# Reading a nanobody interface, side chain by side chain

The target is a DUF4440 domain-containing protein from Shewanella: MRQTIIELELALLSPEVRCDANVLDELIHADFLEVGATGMSFGKPEVLARLPKEKPPAFKISDMQYRLLSENLAQLNYRACFKPVNEVDKRYSLRTSLWKCDGGRWQMIYHQGTPCAPFF

The starting binder is a 120-residue nanobody: QVQLVESGGALVQPGGSLRLSCAASGRTSSITAVRWYRQAPGKEREWVAYIFFIIGLILYEDSVKGRFTISRDDARNTVYLQMNSLKPEDTAVYYCAAGTFESGDEFPYWGQGTQVTVSS

Folding the sequences together gives this model.
Amino acid sequence: MRQTIIELELALLSPEVRCDANVLDELIHADFLEVGATGMSFGKPEVLARLPKEKPPAFKISDMQYRLLSENLAQLNYRACFKPVNEVDKRYSLRTSLWKCDGGRWQMIYHQGTPCAPFF
Amino acid sequence: QVQLVESGGALVQPGGSLRLSCAASGRTSSITAVRWYRQAPGKEREWVAYIFFIIGLILYEDSVKGRFTISRDDARNTVYLQMNSLKPEDTAVYYCAAGTFESGDEFPYWGQGTQVTVSS
């Protein structure tokens, strides 16, 4: 289960997946909530509209932590780093995702990025 | 410590078929996904097909949908790309690349490539 949830997270980080509306619809829960770095909140319709148009730099992630909170609810926490195309410095954040299983299908129901100081 | 070797590239007539192989060795149990890329002369490298190993998600670039099929043989640690209805514009060096649980959304392991030529 740990490896499955981690691979689902990696799929959503992939640009190729983000450009596939059908795959996104399958991976994101109807009640999805994202809290962005600026404090704005977004639901599934906003995320489905945004992700195919984004061209993010590759994210380097590390320190992946997995918690099974219940048989149908999993939590991931990890460190993320990327360098925006038009910026000199890398951006660092701590990420939280919740994955919920409904009818044998895992979907992301929550994501939050918290900006943080550089890590090594 | 993952090594990838592509094979199966050849000269083929338009409308023909080829099957490419991407054989993996080393720490193959850490592989989460494999991509096929291609690079035509004078053009940028482009992705072709993508397979996630545990969740079984498969994606194709629009120009190859319905013609190319990616698959996997765990017993042989090999990923295949079956290419049907080949066209001159499919002429390229084809590469496979692998990501691991440690690499995040990066694909740091690459094969050396195999040449596919479709001549009219």

Numbering runs sequentially along each chain, without an antibody scheme. All the structures and binding outcomes we discuss are computed, and none has been measured.

The site spans a helical face of the target and neighbouring strands and loops. From the binder's CDR2, Phe52, Ile54 and Ile55 surround target Glu7, with both isoleucines hydrogen-bonding to it through their backbones. Binder Arg35, in CDR1, forms a salt bridge with target Glu16, flanked by binder Trp47 and Tyr50. In CDR3, Phe101 rests on target Gln3 and Ile6. All mutations are in the binder.

## The edges of the site

Is Phe53→Thr/Gly104→Trp expected to make a weaker binder? No, it is predicted to be about equivalent. CDR2 position 53 only grazes target Glu7 either way. In CDR3, Trp104 reaches target Leu10, Leu13, Phe59 and Ile61, where glycine offered almost nothing. Elsewhere, binder Leu59 gains target Glu16 and binder Thr32 loses target Glu7. The added contact brings no net benefit, and we keep the starting design.

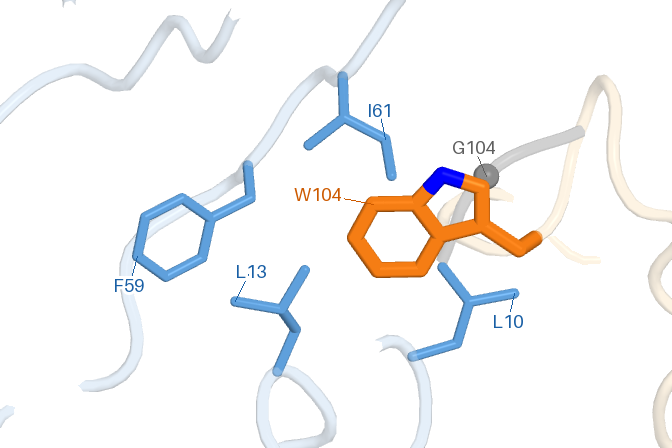
Gly104→Trp near target Leu10, Leu13, Phe59 and Ile61, with the old binder laid onto the new pose, the old side chain gray, the new one orange and target residues blue. The close-ups each come from a single predicted structure, whose polar contacts are dashed; the text goes by what most predictions agree on, which may be fewer bonds.

Is Phe53→Glu/Phe101→His predicted to improve on the best design so far? No, the two are roughly equal. Position 53 stays peripheral, while His101 only brushes target Ile6 and Leu10, giving up phenylalanine's packing. Neither phenylalanine seems essential, but neither mutation is kept.

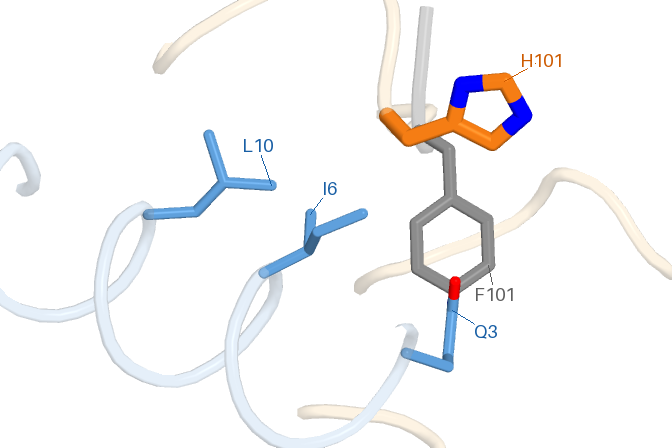
Phe101→His beside target Gln3, Ile6 and Leu10.

Is Leu57→Glu/Gly104→Arg/Asp105→Ala worth synthesizing, judging by its predicted affinity? No, it is expected to bind far worse. The variant cannot be placed reliably, so we have no new contacts to read. Binder Leu57 lay against target Val23, and binder Gly104 near target Leu10 and Ile61. Charges may be unwelcome beside these hydrophobic residues, though we cannot single out one mutation.

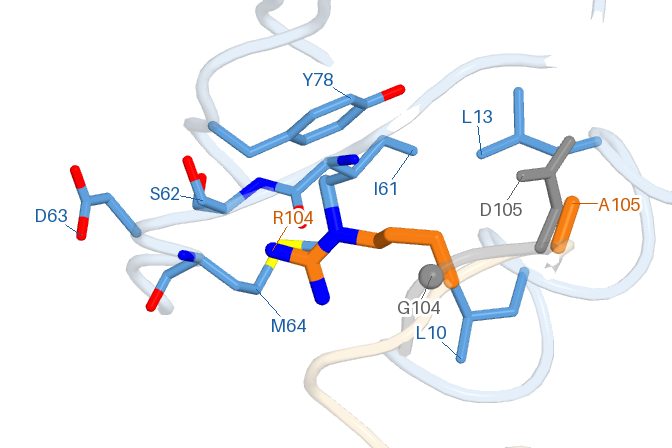
Gly104→Arg/Asp105→Ala with target Leu10, Leu13, Ile61 and Met64.

## CDR2 and the helical face

How would Phe52→Gln/Ile55→Tyr change the interaction? It would weaken it greatly, the prediction says, leaving no dependable bound arrangement. The Phe52 ring covered target Glu7, Ala11 and Val17, and binder Ile55 fitted against target Thr4, Glu7 and Leu8. Removing one ring and adding another nearby may spoil that fit.

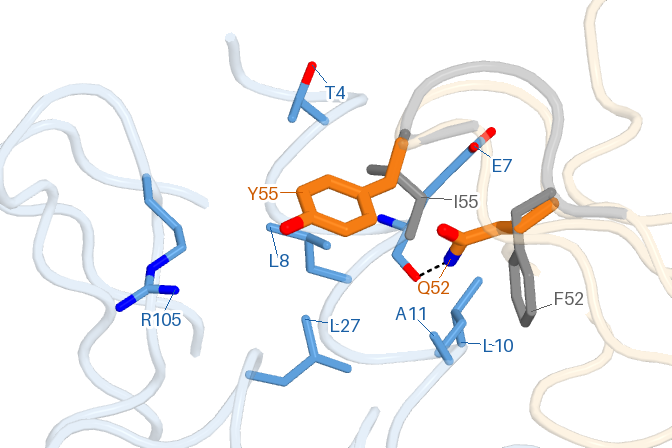
Phe52→Gln/Ile55→Tyr with target Thr4, Glu7, Leu8 and Ala11.

Should Phe52→Tyr/Ile54→Leu/Asp105→Glu go into affinity maturation? No, it undermines modelled binding. Tyr52 keeps target Glu7 and Ala11 but loses Val17. Leu54 preserves isoleucine's contacts, and the longer Glu105 settles against target Leu13 and Phe59, which aspartate only skimmed. The added hydroxyl at 52 may fit poorly, but it is not tested alone.

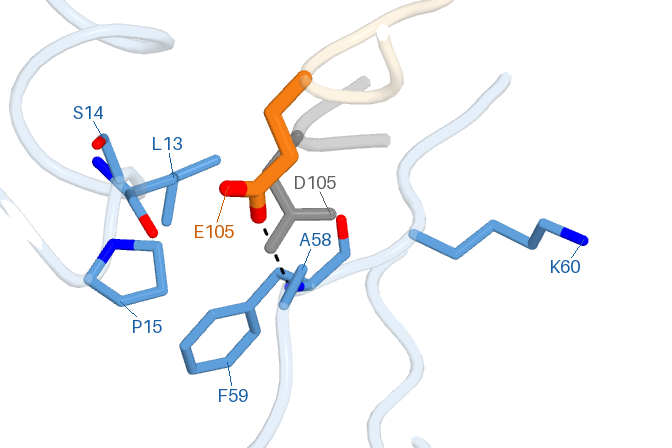
Asp105→Glu near target Leu13, Phe59 and Lys60.

How does Leu57→Phe/Asp105→Glu compare with the best design so far? Its predicted affinity falls short. Phe57 keeps target Val23 and adds Leu27, while Glu105 meets target Leu13 and hydrogen-bonds to the backbone of target Phe59. These apparent gains do not explain the loss.

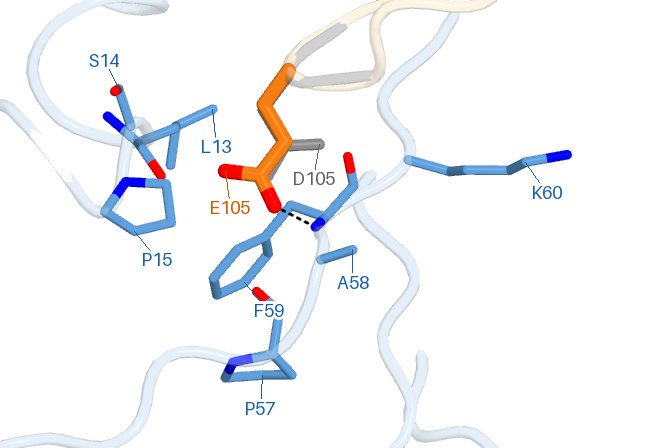
Asp105→Glu with target Leu13, Pro57 and Phe59.

Does Phe52→Tyr/Ile55→Arg/Phe101→Ala weaken the binder? Yes, severely in the prediction, and no trustworthy complex emerges. Arginine puts a charge where isoleucine met target Leu8, alanine removes the ring beside target Gln3 and Ile6, and tyrosine adds a hydroxyl near target Ala11. Together they may disturb too much packing. The starting design still stands.

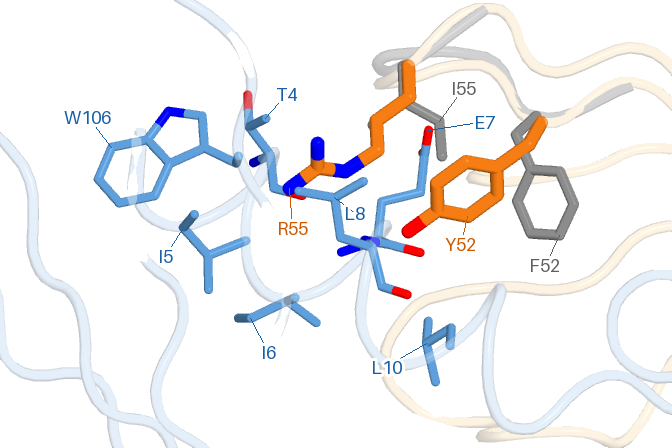
Phe52→Tyr/Ile55→Arg, laid onto the earlier design's pose, with target Thr4, Glu7 and Leu8.

## CDR3 between helix and strand

Is Thr32→Ser/Gly104→Phe an improvement? Yes, predicted binding is better. In CDR1, Ser32 loosens threonine's contact with target Glu7, which binder Phe101 now picks up. Phe104 lies against target Leu10, and covering that hydrophobic side chain plausibly helps. Yet tryptophan here brought no net gain alongside a different mutation, so bulk is no guarantee. Both mutations carry forward.

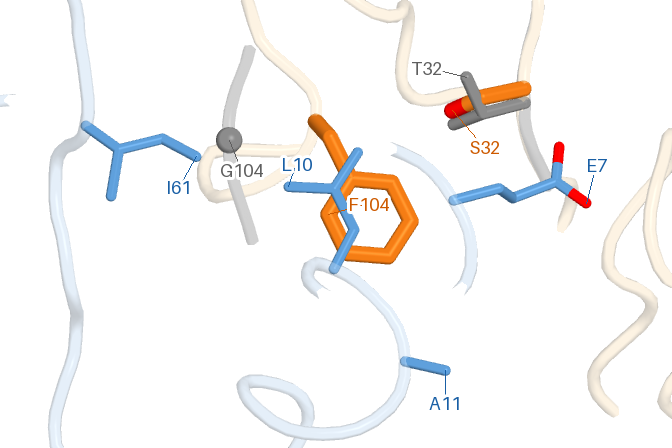
Thr32→Ser/Gly104→Phe with target Glu7, Leu10, Ala11 and Ile61.

Is Phe104→Tyr/Asp105→Asn worth making? Likely yes, since computed binding improves. Tyr104 keeps target Leu10, adds Ile61 and Met64, and hydrogen-bonds to the Met64 backbone. Binder Asp105 had come to rest on target Phe59 and Lys60; asparagine instead hydrogen-bonds to the Phe59 backbone. These gains seem to outweigh binder Phe101 losing target Ile6 and Glu7. We keep both mutations.

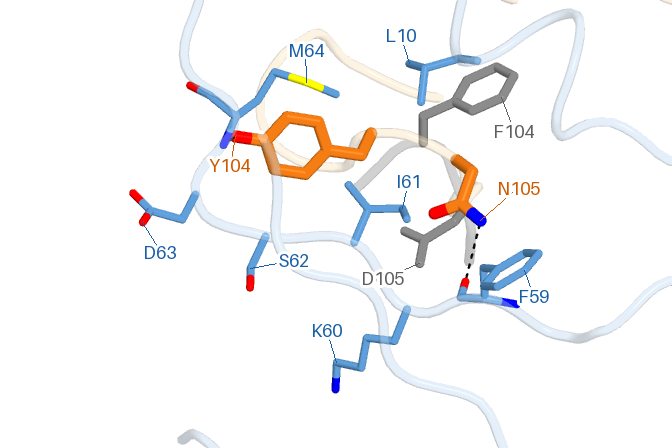
Phe104→Tyr/Asp105→Asn beside target Leu10, Phe59, Ile61 and Met64.

What would Ile54→Leu/Tyr104→Phe do to the interaction? It is predicted to weaken it. Leu54 retains the backbone bond to target Glu7 and adds target Gln3. Phe104 covers much the same surface as tyrosine but cannot hydrogen-bond to target Met64. The missing hydroxyl is a reasonable suspect, though the pairing leaves that unproven.

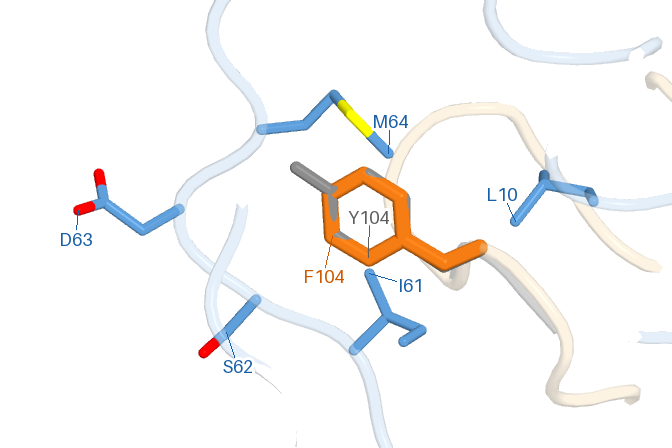
Tyr104→Phe with target Leu10, Ile61, Ser62 and Met64.

## Around the target's glutamates and Gln3

Does Phe52→Val/Leu59→Tyr belong in a maturation round? No, modelled binding suffers badly, and the binder's placement becomes uncertain. Valine probably cannot reach target Glu7 and Ala11 as phenylalanine did. Tyrosine may also crowd target Glu16 and Val17, where binder Leu59 fitted.

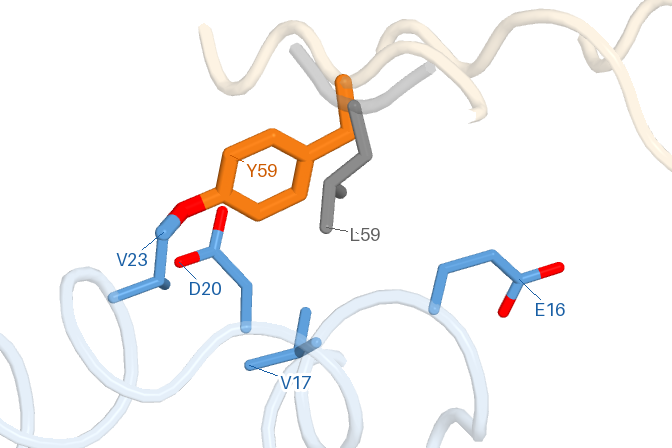
Leu59→Tyr with target Glu16, Val17, Asp20 and Val23.

How does Phe101→Met/Tyr104→Trp measure up to the best design so far? It matches it closely in predicted affinity. Met101 keeps target Gln3 and adds Ile6. Trp104 holds target Ile61 and Met64 but loses Leu10 and the hydrogen bond. The changes may offset each other, or both may matter little; neither is kept.

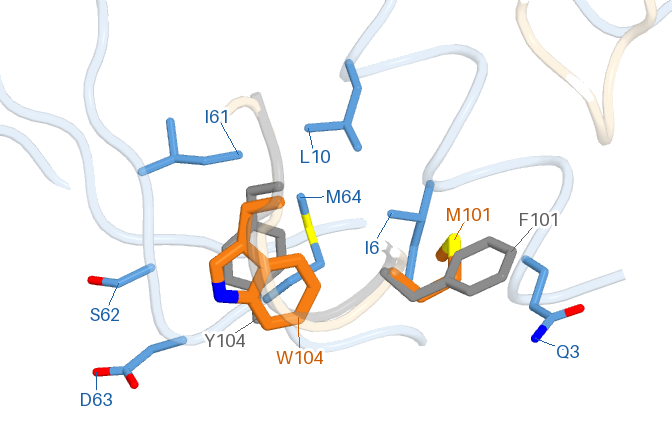
Phe101→Met/Tyr104→Trp with target Gln3, Ile6, Ile61 and Met64.

Is Arg35→Asn/Phe53→Arg/Phe101→Ser predicted to be a weaker binder? Yes, it is computed to be far weaker. Asn35 loses the salt bridge to target Glu16 and finds no stable partner. Arg53 remains marginal, and Ser101 scarcely reaches target Gln3. Since positions 53 and 101 tolerated other substitutions, the lost salt bridge is the likeliest cause.

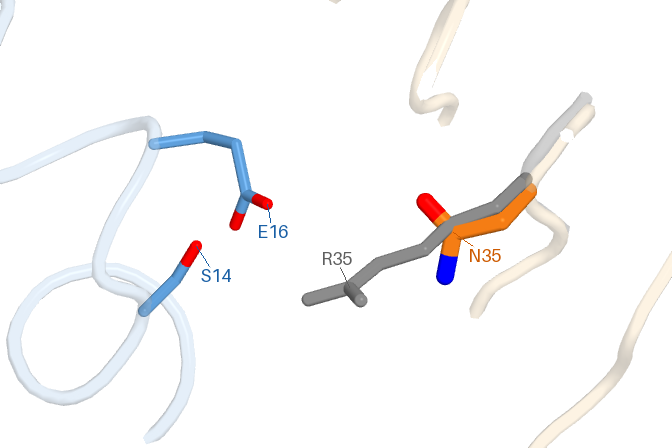
Arg35→Asn near target Ser14 and Glu16.

Does Phe52→Arg/Ile54→Leu/Phe101→Lys improve on the best design so far? Yes, it is a predicted improvement, and all three mutations carry forward. Arg52 turns packing against target Glu7 into a salt bridge while lying along target Leu10 and Ala11. Leu54 adds target Gln3, which Lys101 also touches, and binder Tyr50 regains target Ser14. The backbone bonds from binder positions 54 and 55 to target Glu7 disappear.

Arginine offers both reach and a complementary charge, a combination that glutamine, tyrosine and valine lack. That may explain the result, although the credit belongs to the set.

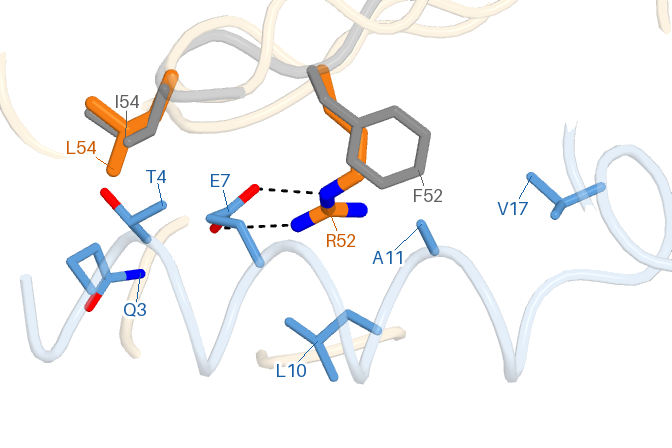
Phe52→Arg/Ile54→Leu with target Gln3, Thr4, Glu7, Leu10 and Ala11.

## The flanks of CDR2 and CDR3

Is Leu57→Ile/Glu106→Trp worth synthesizing? No, it is expected to bind worse. Binder Leu57 by now rests on target Val17, which the differently branched isoleucine only grazes. Trp106 gives up glutamate's contact with target Lys60, perhaps sacrificing a charge attraction. Binder Arg52 also shifts its packing from target Ala11 to Glu7.

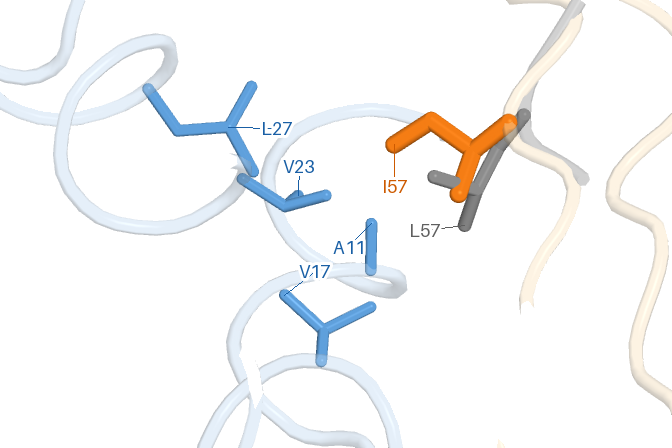
Leu57→Ile with target Ala11, Val17, Val23 and Leu27.

How would Tyr50→His/Tyr104→Leu alter binding? It would weaken it, according to the prediction. His50 gains a hydrogen bond to target Glu16 but loses Ser14. Binder Tyr104, no longer showing its hydrogen bond, spanned target Leu10, Ile61 and Met64; leucine reaches only Ile61 and Ser62. Binder Arg52 loses target Ala11 too. The reduced packing may outweigh the new bond.

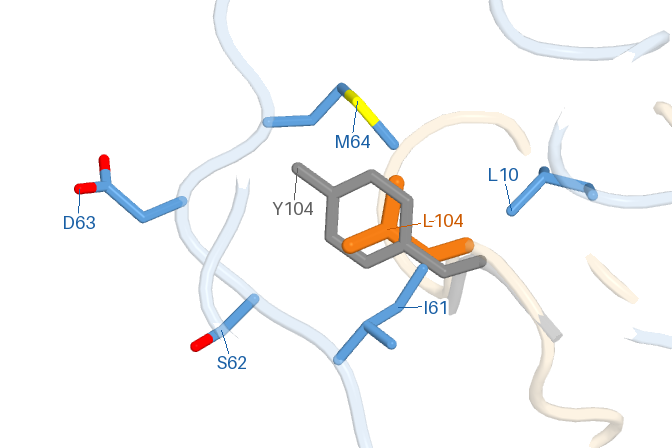
Tyr104→Leu with target Leu10, Ile61, Ser62 and Met64.

## The whole interface

The best design overall carries Thr32→Ser/Phe52→Arg/Ile54→Leu/Phe101→Lys/Gly104→Tyr/Asp105→Asn. It is predicted to bind far better than the start, with a confidently modelled interface.

Its sequence is: QVQLVESGGALVQPGGSLRLSCAASGRTSSISAVRWYRQAPGKEREWVAYIRFLIGLILYEDSVKGRFTISRDDARNTVYLQMNSLKPEDTAVYYCAAGTKESYNEFPYWGQGTQVTVSS

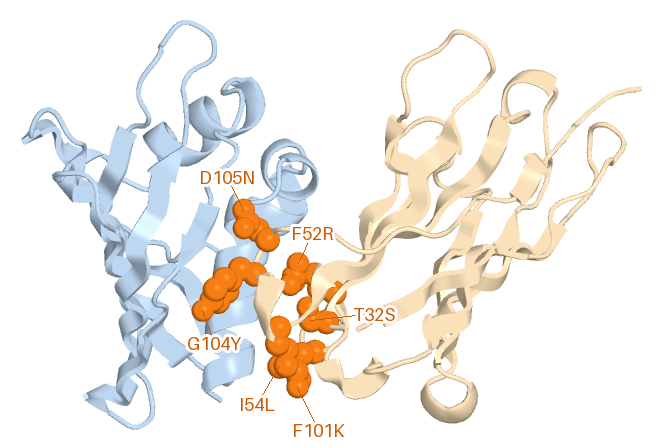
The final complex, with the target pale blue, the binder pale orange and side chains that differ from the start as orange spheres.

What, then, does this target want? The predictions favor binder arginines at 35 and 52, paired with target Glu16 and Glu7. Around them they favor the binder's aromatic Trp47 and Tyr50, and aliphatic side chains at 54, 55, 57 and 59, with leucine preferred at 57. In CDR3 they favor Tyr104 spanning target Leu10, Ile61 and Met64, Asn105 bonding to the target's Phe59 backbone, and Glu106 beside target Lys60. Binder positions 53 and 101 appear more permissive.

Mutations always came in groups, so the warnings are tentative. The predictions argue against removing Arg35, placing glutamine, valine or tyrosine at 52, putting charges at 55, 57 or 104, or using glutamate at 105. They also caution us against assuming that more contact means higher predicted affinity.